# A helical minibinder against a transcriptional regulator

The target is a transcriptional regulator annotated as a modular protein, and the sequence used here may be a single domain of it.

Target sequence: MSDLAAALDVVGARWALLIVEQLLDGPQRYGDLQRALGVPTNMLAIRLRELEDAGVLARLPLRHNTRAYALTERGLALRESIQALGTWAAAGRPAYSTPPNSEVTEPSTKTS

Starting binder sequence: SKISLAGLSKEERREAEKPMMKLLQEWIDALEEFKEEHPEQVDENFLKALSSFKRLYEELKAK

Computed backbone of the complex, before any changes:
Amino acid sequence: MSDLAAALDVVGARWALLIVEQLLDGPQRYGDLQRALGVPTNMLAIRLRELEDAGVLARLPLRHNTRAYALTERGLALRESIQALGTWAAAGRPAYSTPPNSEVTEPSTKTS
Amino acid sequence: SKISLAGLSKEERREAEKPMMKLLQEWIDALEEFKEEHPEQVDENFLKALSSFKRLYEELKAK
Repeated sequence: MSDLAAALDVVGARWALLIVEQLLDGPQRYGDLQRALGVPTNMLAIRLRELEDAGVLARLPLRHNTRAYALTERGLALRESIQALGTWAAAGRPAYSTPPNSEVTEPSTKTS
Repeated sequence: SKISLAGLSKEERREAEKPMMKLLQEWIDALEEFKEEHPEQVDENFLKALSSFKRLYEELKAK
């Protein structure tokens, strides 16, 4: 079991990080968020409601019942925290069969 | 229209901020627990994130 997967489950904030990240540059429509995040419709709606209830984002009524979501001032205040958390989570991913420095597993410069 | 806290009384503003503070507290508690359980996985980005969440929490609390 990966310690990274356990950390993301413990924080319970993977979708919050991704949703806020998608909205940092401005409002997005529900369908655009769904495509960017790749989550089922019911799950995205639940996550958006939770963030809306917490005052992180707001639903913006547009013409023709089109809905967009935008970060509030409080949501934008999360930028640094969420970006740092995202960087930490990405840096914890193990390299695919390769060491981080791209050296062989037993550098020949060492005694062994 | 946009969401704004301007024009609210101090008590109304405090009530509007409680859901955000609760969410922040939950995230802070989870990160503190992770730090205690997995200190070898904690780097500067983890600590920056934790500190930033705490700072925001304290800013909301002080209002």

The 63-residue binder lays two helices against the target. On the first, Pro19, Met20 and Leu23 gather around target Ala54, Trp27 meets target Ala13 and Leu78, and Phe34 reaches target Trp88. The second runs back along the target, from Phe46 on target Trp88, through Phe53 on target Leu78, Ser81 and Leu85, to Leu60 on target Arg74.

All structures and binding effects here are computed estimates, not measurements. Each round mutates the working design, the best one so far.

## Both ends of the helical interface

In round 1, D43N+F46L appears to disfavor binding in the prediction, so the starting design stays. Binder Phe46 rests against target Trp88, which the binder's loop residue Asp43 only grazes. The variant cannot be placed reliably on the target. Leucine may be a poorer partner for the broad tryptophan ring, but the effects of the two mutations cannot be separated.

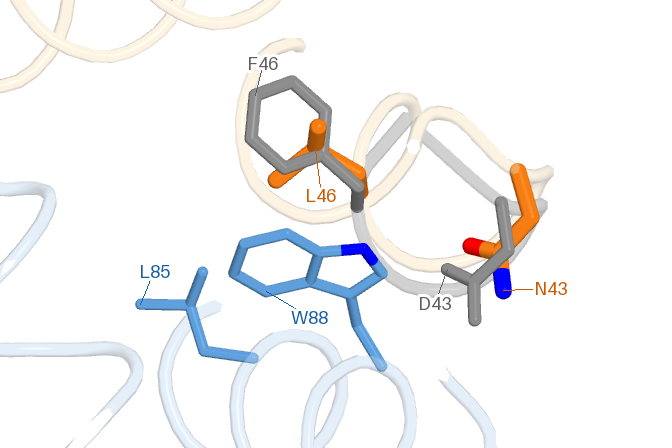
D43N+F46L near target Leu85 and Trp88, with old side chains in gray, new ones in orange and target residues in blue. The close-ups each come from a single predicted structure, whose polar contacts are dashed; a bond that most other predictions lack is treated as absent in the text.

The A16V+E17N variant of round 2 is predicted to gain affinity and becomes the working design. Both original residues lie at the edge of contact with target Arg74. Binder Val16 remains there, while Asn17 forms a hydrogen bond to the arginine. An amide oxygen is a good acceptor for arginine, which may explain the gain, though the valine could contribute too.

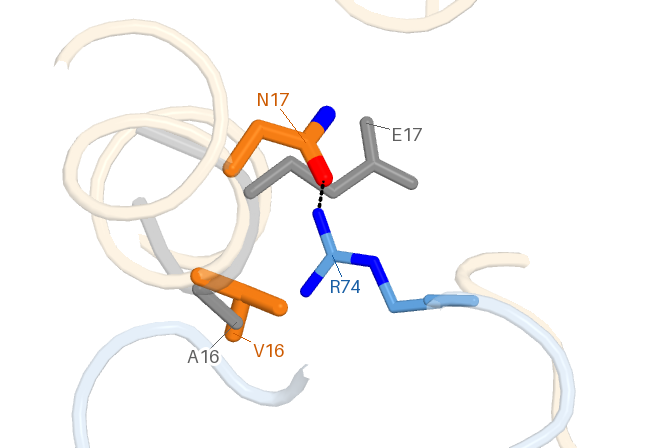
A16V+E17N beside target Arg74.

## The hydrophobic center

The modeled complex in round 3 suggests that S52N+F53L greatly loosens binding, and the pair is dropped. In the working design, Ser52 touches target Ser81, and Phe53 sits among target Leu17, Leu78, Ser81 and Leu85. The variant has no dependable pose. A smaller side chain at 53 probably underfills this leucine-rich patch, although this round alone cannot clear Asn52.

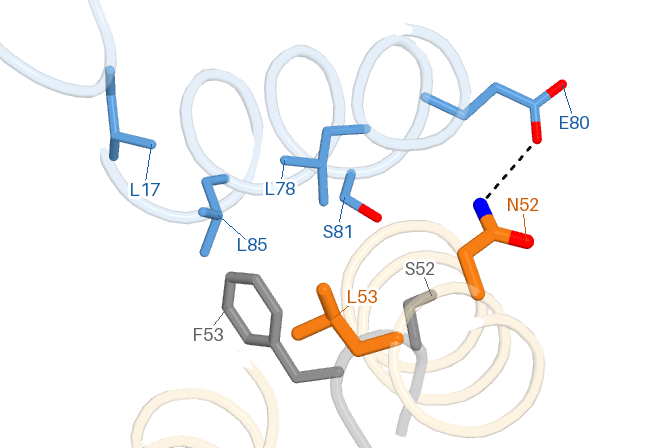
S52N+F53L with target Leu17, Leu78, Glu80, Ser81 and Leu85.

Judged against the working design, M20F+F46A in round 4 confers much weaker predicted binding and is set aside. Binder Met20 fits among target Ala54, Val56, Arg74 and Leu78, where a rigid ring may not follow the path of a flexible chain. Alanine at 46 also removes the ring that meets target Trp88. With no reliable structure for the variant, either mutation or both could be responsible.

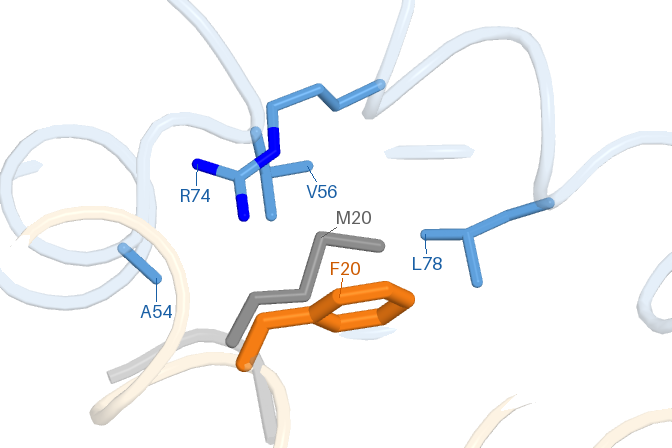
M20F laid onto the earlier design's pose, among target Ala54, Val56, Arg74 and Leu78.

## The termini and the end of the second helix

Round 5 brings K2S+K63Q, which is expected to make the binder stick more tightly, and both mutations are kept. Neither position holds a steady contact with the target before or after. The pair removes positive charge from the binder's ends, but the contacts do not explain the improvement.

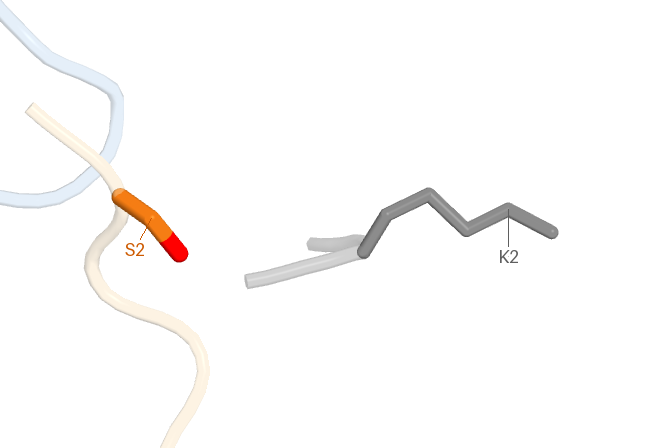
K2S, with the old binder laid onto the new pose and no target residue near enough to draw.

Under L56I+L60V in round 6, predicted binding is better, and the pair is carried forward. Binder Ile56 keeps the leucine's contacts with target Ala77 and Leu78, while Val60 settles against target Arg74, which Leu60 only brushed. Elsewhere, binder Pro19 gains contact with target Asp53, and Met20 with target Ala54. Binder Ser52 now hydrogen-bonds to target Ser81, while Phe53 loses its backbone bond to that serine and its contact with target Leu17. The beta-branched side chains may together let the helix seat a little differently.

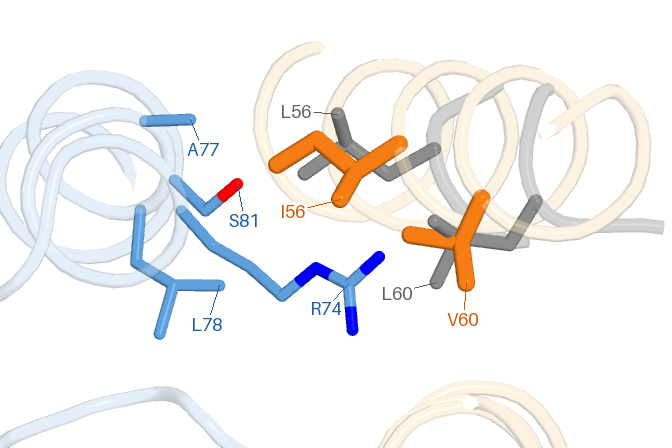
L56I+L60V with target Arg74, Ala77, Leu78 and Ser81.

## Along the first helix

Taken on its own, F34A in round 7 appears to disfavor binding in the model and is not kept. Binder Phe34 spans target Val10 and Trp88. Alanine reaches neither and touches target Leu4 instead, and binder Phe53 loses contact with target Leu85. A large hydrophobic side chain seems useful for bridging this end of the site.

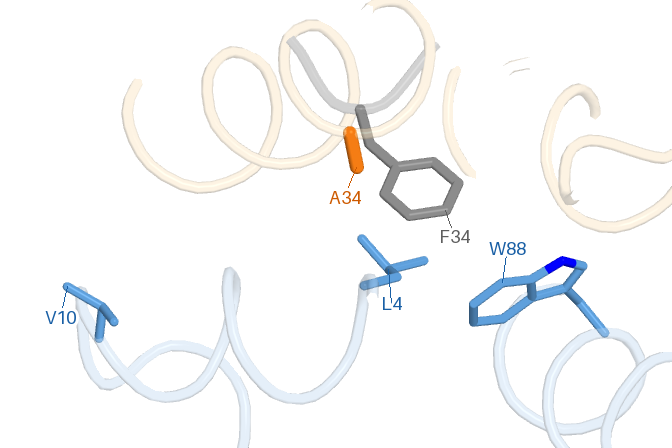
F34A with target Leu4, Val10 and Trp88.

The A30L variant of round 8 is predicted to lose a great deal of affinity and is discarded. Binder Ala30 already touches target Val11 with only a methyl group, and the leucine variant finds no convincing pose. The likely reason is a lack of room, since even a nonpolar side chain can hold the helix away from a nonpolar surface.

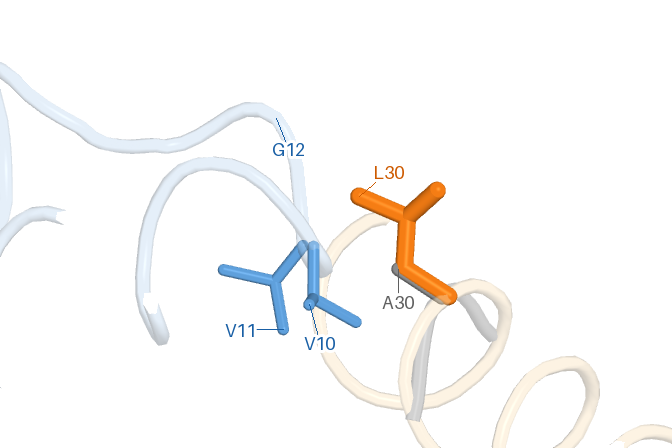
A30L laid onto the earlier design's pose, beside target Val10, Val11 and Gly12.

In round 9, the modeled complex suggests that E15K tightens binding, and it joins the working design. Binder Glu15 has no steady partner, whereas Lys15 just reaches target Asp53, so the charge reversal may suit that acidic neighbor. The binder's N-terminal loop also gains contacts, Ser2 with target Thr72 and Leu76 and Ile3 with target Ala58, while binder Ala49 leaves target Ser81 and Ala84. Because the lysine's own contact is so light, part of the benefit may be indirect.

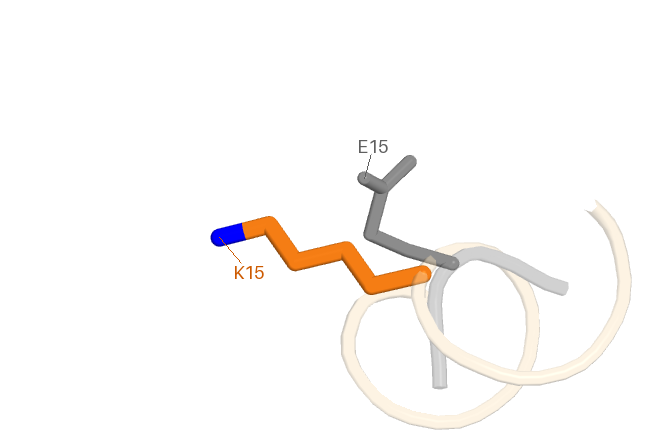
E15K, with the old binder laid onto the new pose and no target residue within drawing range.

## The contact face of the second helix

Against the working design, K48A+I56K in round 10 confers sharply diminished binding in the prediction, and neither mutation is kept. Binder Lys48 lies on target Glu80 and Ala84, and Ile56 covers target Ala77 and Leu78. The variant's placement is uncertain. Burying a charge on the nonpolar patch under position 56 is plausibly costly, but so might be removing a lysine beside a glutamate.

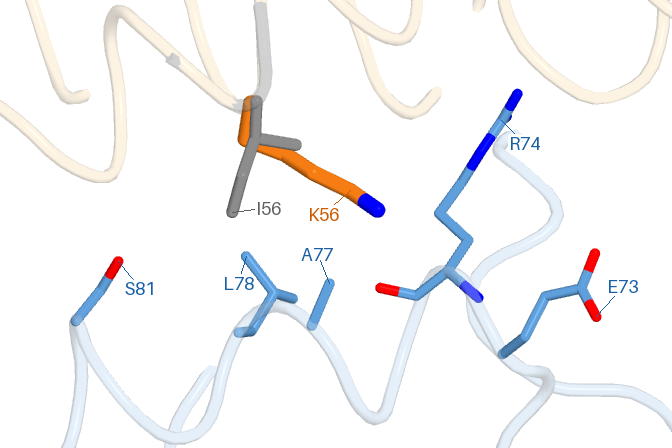
I56K laid onto the earlier design's pose, with target Glu73, Arg74, Ala77, Leu78 and Ser81.

Put simply, V60Y in round 11 is expected to make the binder stick less tightly, so valine stays. Tyrosine keeps the contact with target Arg74 and adds a hydrogen bond to it, but the pose shifts. Binder Ala49 regains target Ala84, while Ser2 loses target Thr72 and Leu76 and Ile3 loses target Ala58. The new bond apparently does not repay the disturbance elsewhere.

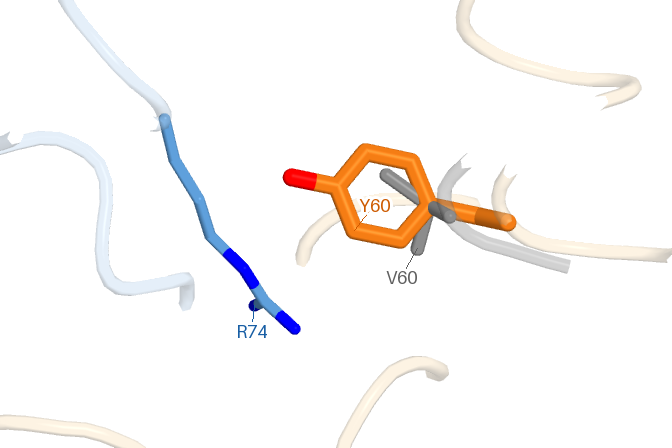
V60Y beside target Arg74.

## The N-terminal loop and the helix faces

Under S2R in round 12, predicted binding is essentially unaffected, and serine is retained. Binder Ser2 touches target Thr72 and Leu76, whereas arginine keeps only the leucine contact. The backbone hydrogen bond between binder Ile3 and target Leu71 also disappears, at no evident cost.

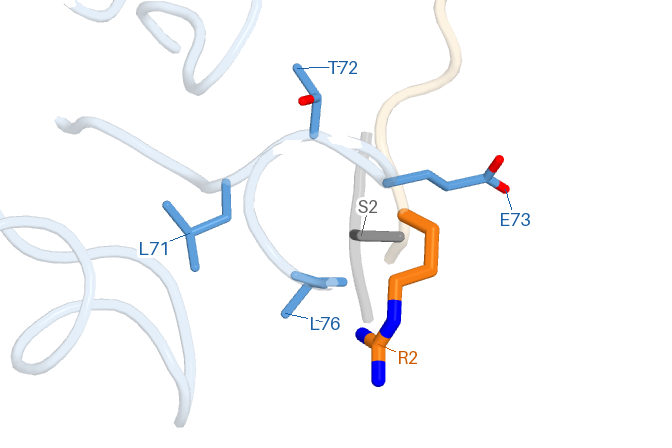
S2R with target Leu71, Thr72, Glu73 and Leu76.

On its own, S2N in round 13 appears binding-neutral in the model, leaving the working design unchanged. Asparagine holds neither of the serine's contacts, and binder Ile3 again loses its backbone bond to target Leu71. Together with round 12, this suggests that the contacts at position 2 contribute little.

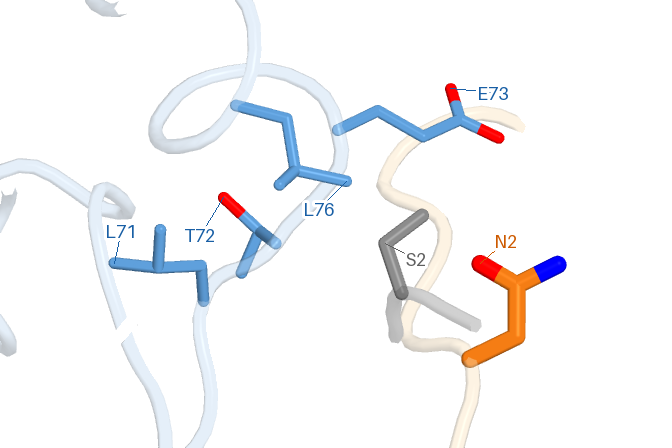
S2N with target Leu71, Thr72, Glu73 and Leu76.

The I3L+S52N variant of round 14 is predicted to keep about the same affinity and is not adopted. Binder Ile3 nestles against target Ala58, Leu60, Ala70 and Thr72, with backbone hydrogen bonds to target Leu71 and Glu73. Leucine preserves these except for Ala58 and Leu71. Binder Asn52 only skims target Glu80 and Ser81 and lacks the serine's hydrogen bond, while binder Asn45 and Ala49 pick up target Ala84 and Ser81, respectively. That S52N is tolerated here points to F53L as the likelier cause of the loss in round 3.

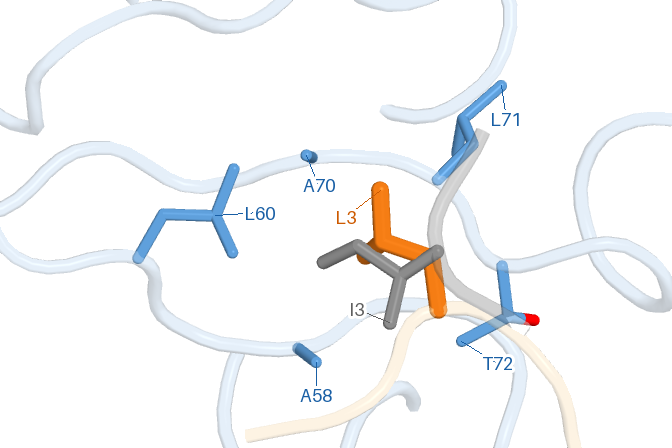
I3L with target Ala58, Leu60, Ala70, Leu71 and Thr72.

Modeling in round 15 suggests that L24K+F53L loosens binding severely, and the working design stands. Binder Leu24 lightly touches target Leu78, and Phe53 covers target Leu78, Ser81 and Leu85. No trustworthy pose emerges for the variant. Both variants containing F53L fare very poorly, which strengthens the case for phenylalanine. Still, F53L is never tested alone, and a lysine near target Leu78 could carry its own penalty.

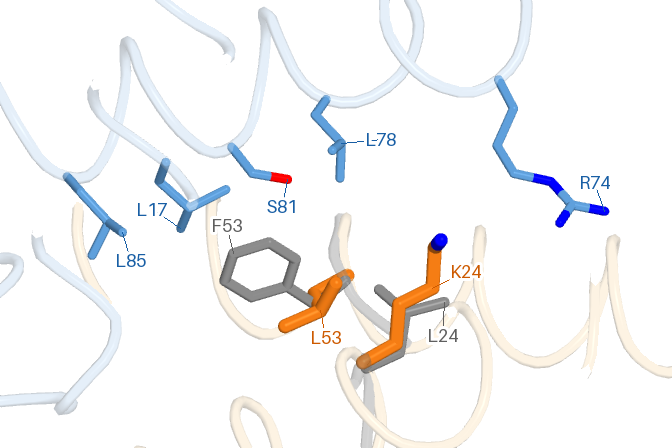
L24K+F53L laid onto the earlier design's pose, with target Leu17, Arg74, Leu78, Ser81 and Leu85.

Judged against the working design, L5K+K15Y in round 16 confers weaker predicted binding and is dropped. Binder Leu5 leans on target Thr72 and Arg74, and Lys15 grazes target Asp53, but neither replacement makes a steady contact. Binder Ser2 and Ile3 also lose the contacts they gained in round 9. The loss could reflect a missing hydrophobic anchor for the loop, the removal of the charge at 15, or both.

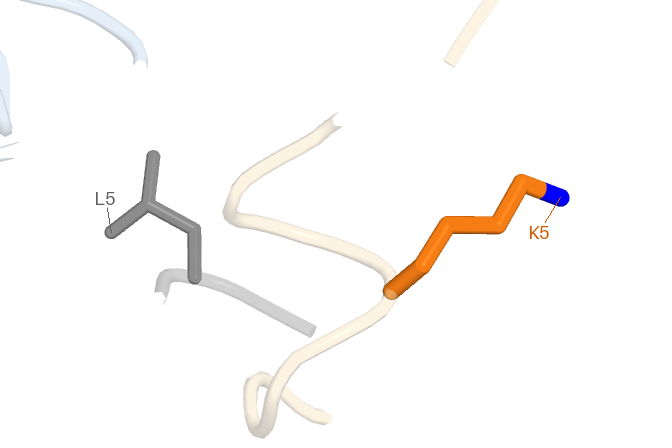
L5K, with the old binder laid onto the new pose and no target residue close enough to show.

Round 17 tries Q25R+S52H, which is expected to leave the binder sticking much as before and is not carried forward. Binder position 25 has no steady target contact with either residue. His52 stays against target Glu80 and Ser81 and hydrogen-bonds to both the side chain and backbone of that serine, while binder Val60 and Gln63 lose their contacts with target Arg74. As in round 14, position 52 seems to accept different polar side chains.

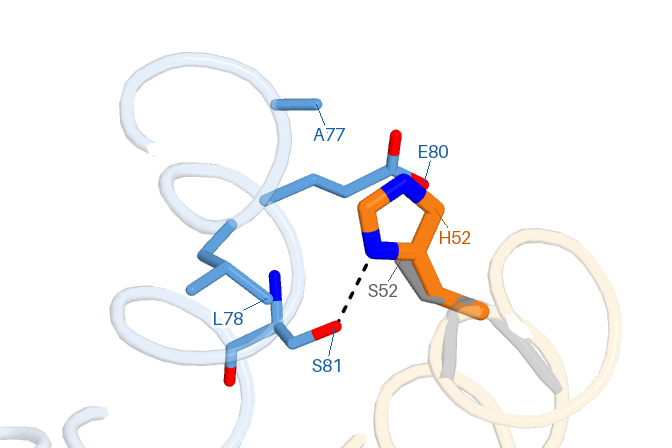
S52H with target Ala77, Leu78, Glu80 and Ser81.

## The whole interface

The best design is the one reached in round 9, carrying K2S+E15K+A16V+E17N+L56I+L60V+K63Q. It is predicted to bind far better than the start, and its interface is modeled with confidence.

Final binder sequence: SSISLAGLSKEERRKVNKPMMKLLQEWIDALEEFKEEHPEQVDENFLKALSSFKRIYEEVKAQ

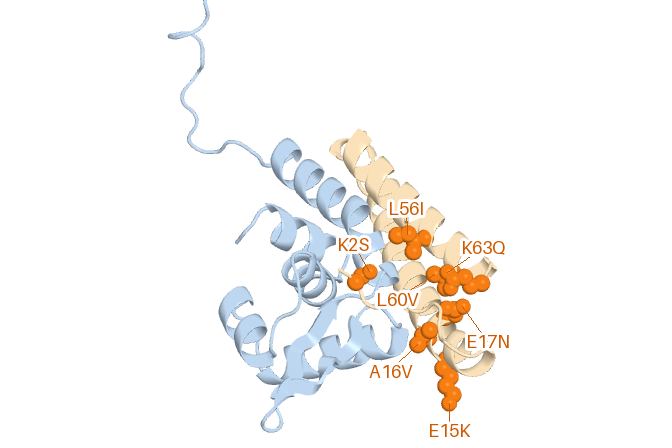
The final complex, with the target in pale blue, the binder in pale orange and side chains that differ from the start as orange spheres.

The predictions favor a binder that covers the target's nonpolar surface with closely fitted side chains. Binder Met20, Trp27, Phe53 and Ile56 converge on target Leu78, while Phe34 and Phe46 meet target Trp88. The case for a large side chain at 34 and a small one at 30 rests on single mutations. Support for methionine at 20, aromatic rings at 46 and 53 and an aliphatic residue at 56 comes from paired mutations, and Trp27 is supported by its contacts alone.

Around that center, the predictions favor Val16 with Asn17, and a compact Val60, near target Arg74, along with Lys15 near target Asp53. Hydrophobic residues at binder positions 3 and 5 appear to suit the surface around target Thr72, while positions 2 and 52 tolerate several polar residues. The predictions argue against adding bulk at 30 or 60 and shrinking the interface phenylalanines, and, less certainly, against putting lysine at the nonpolar positions 5, 24 and 56.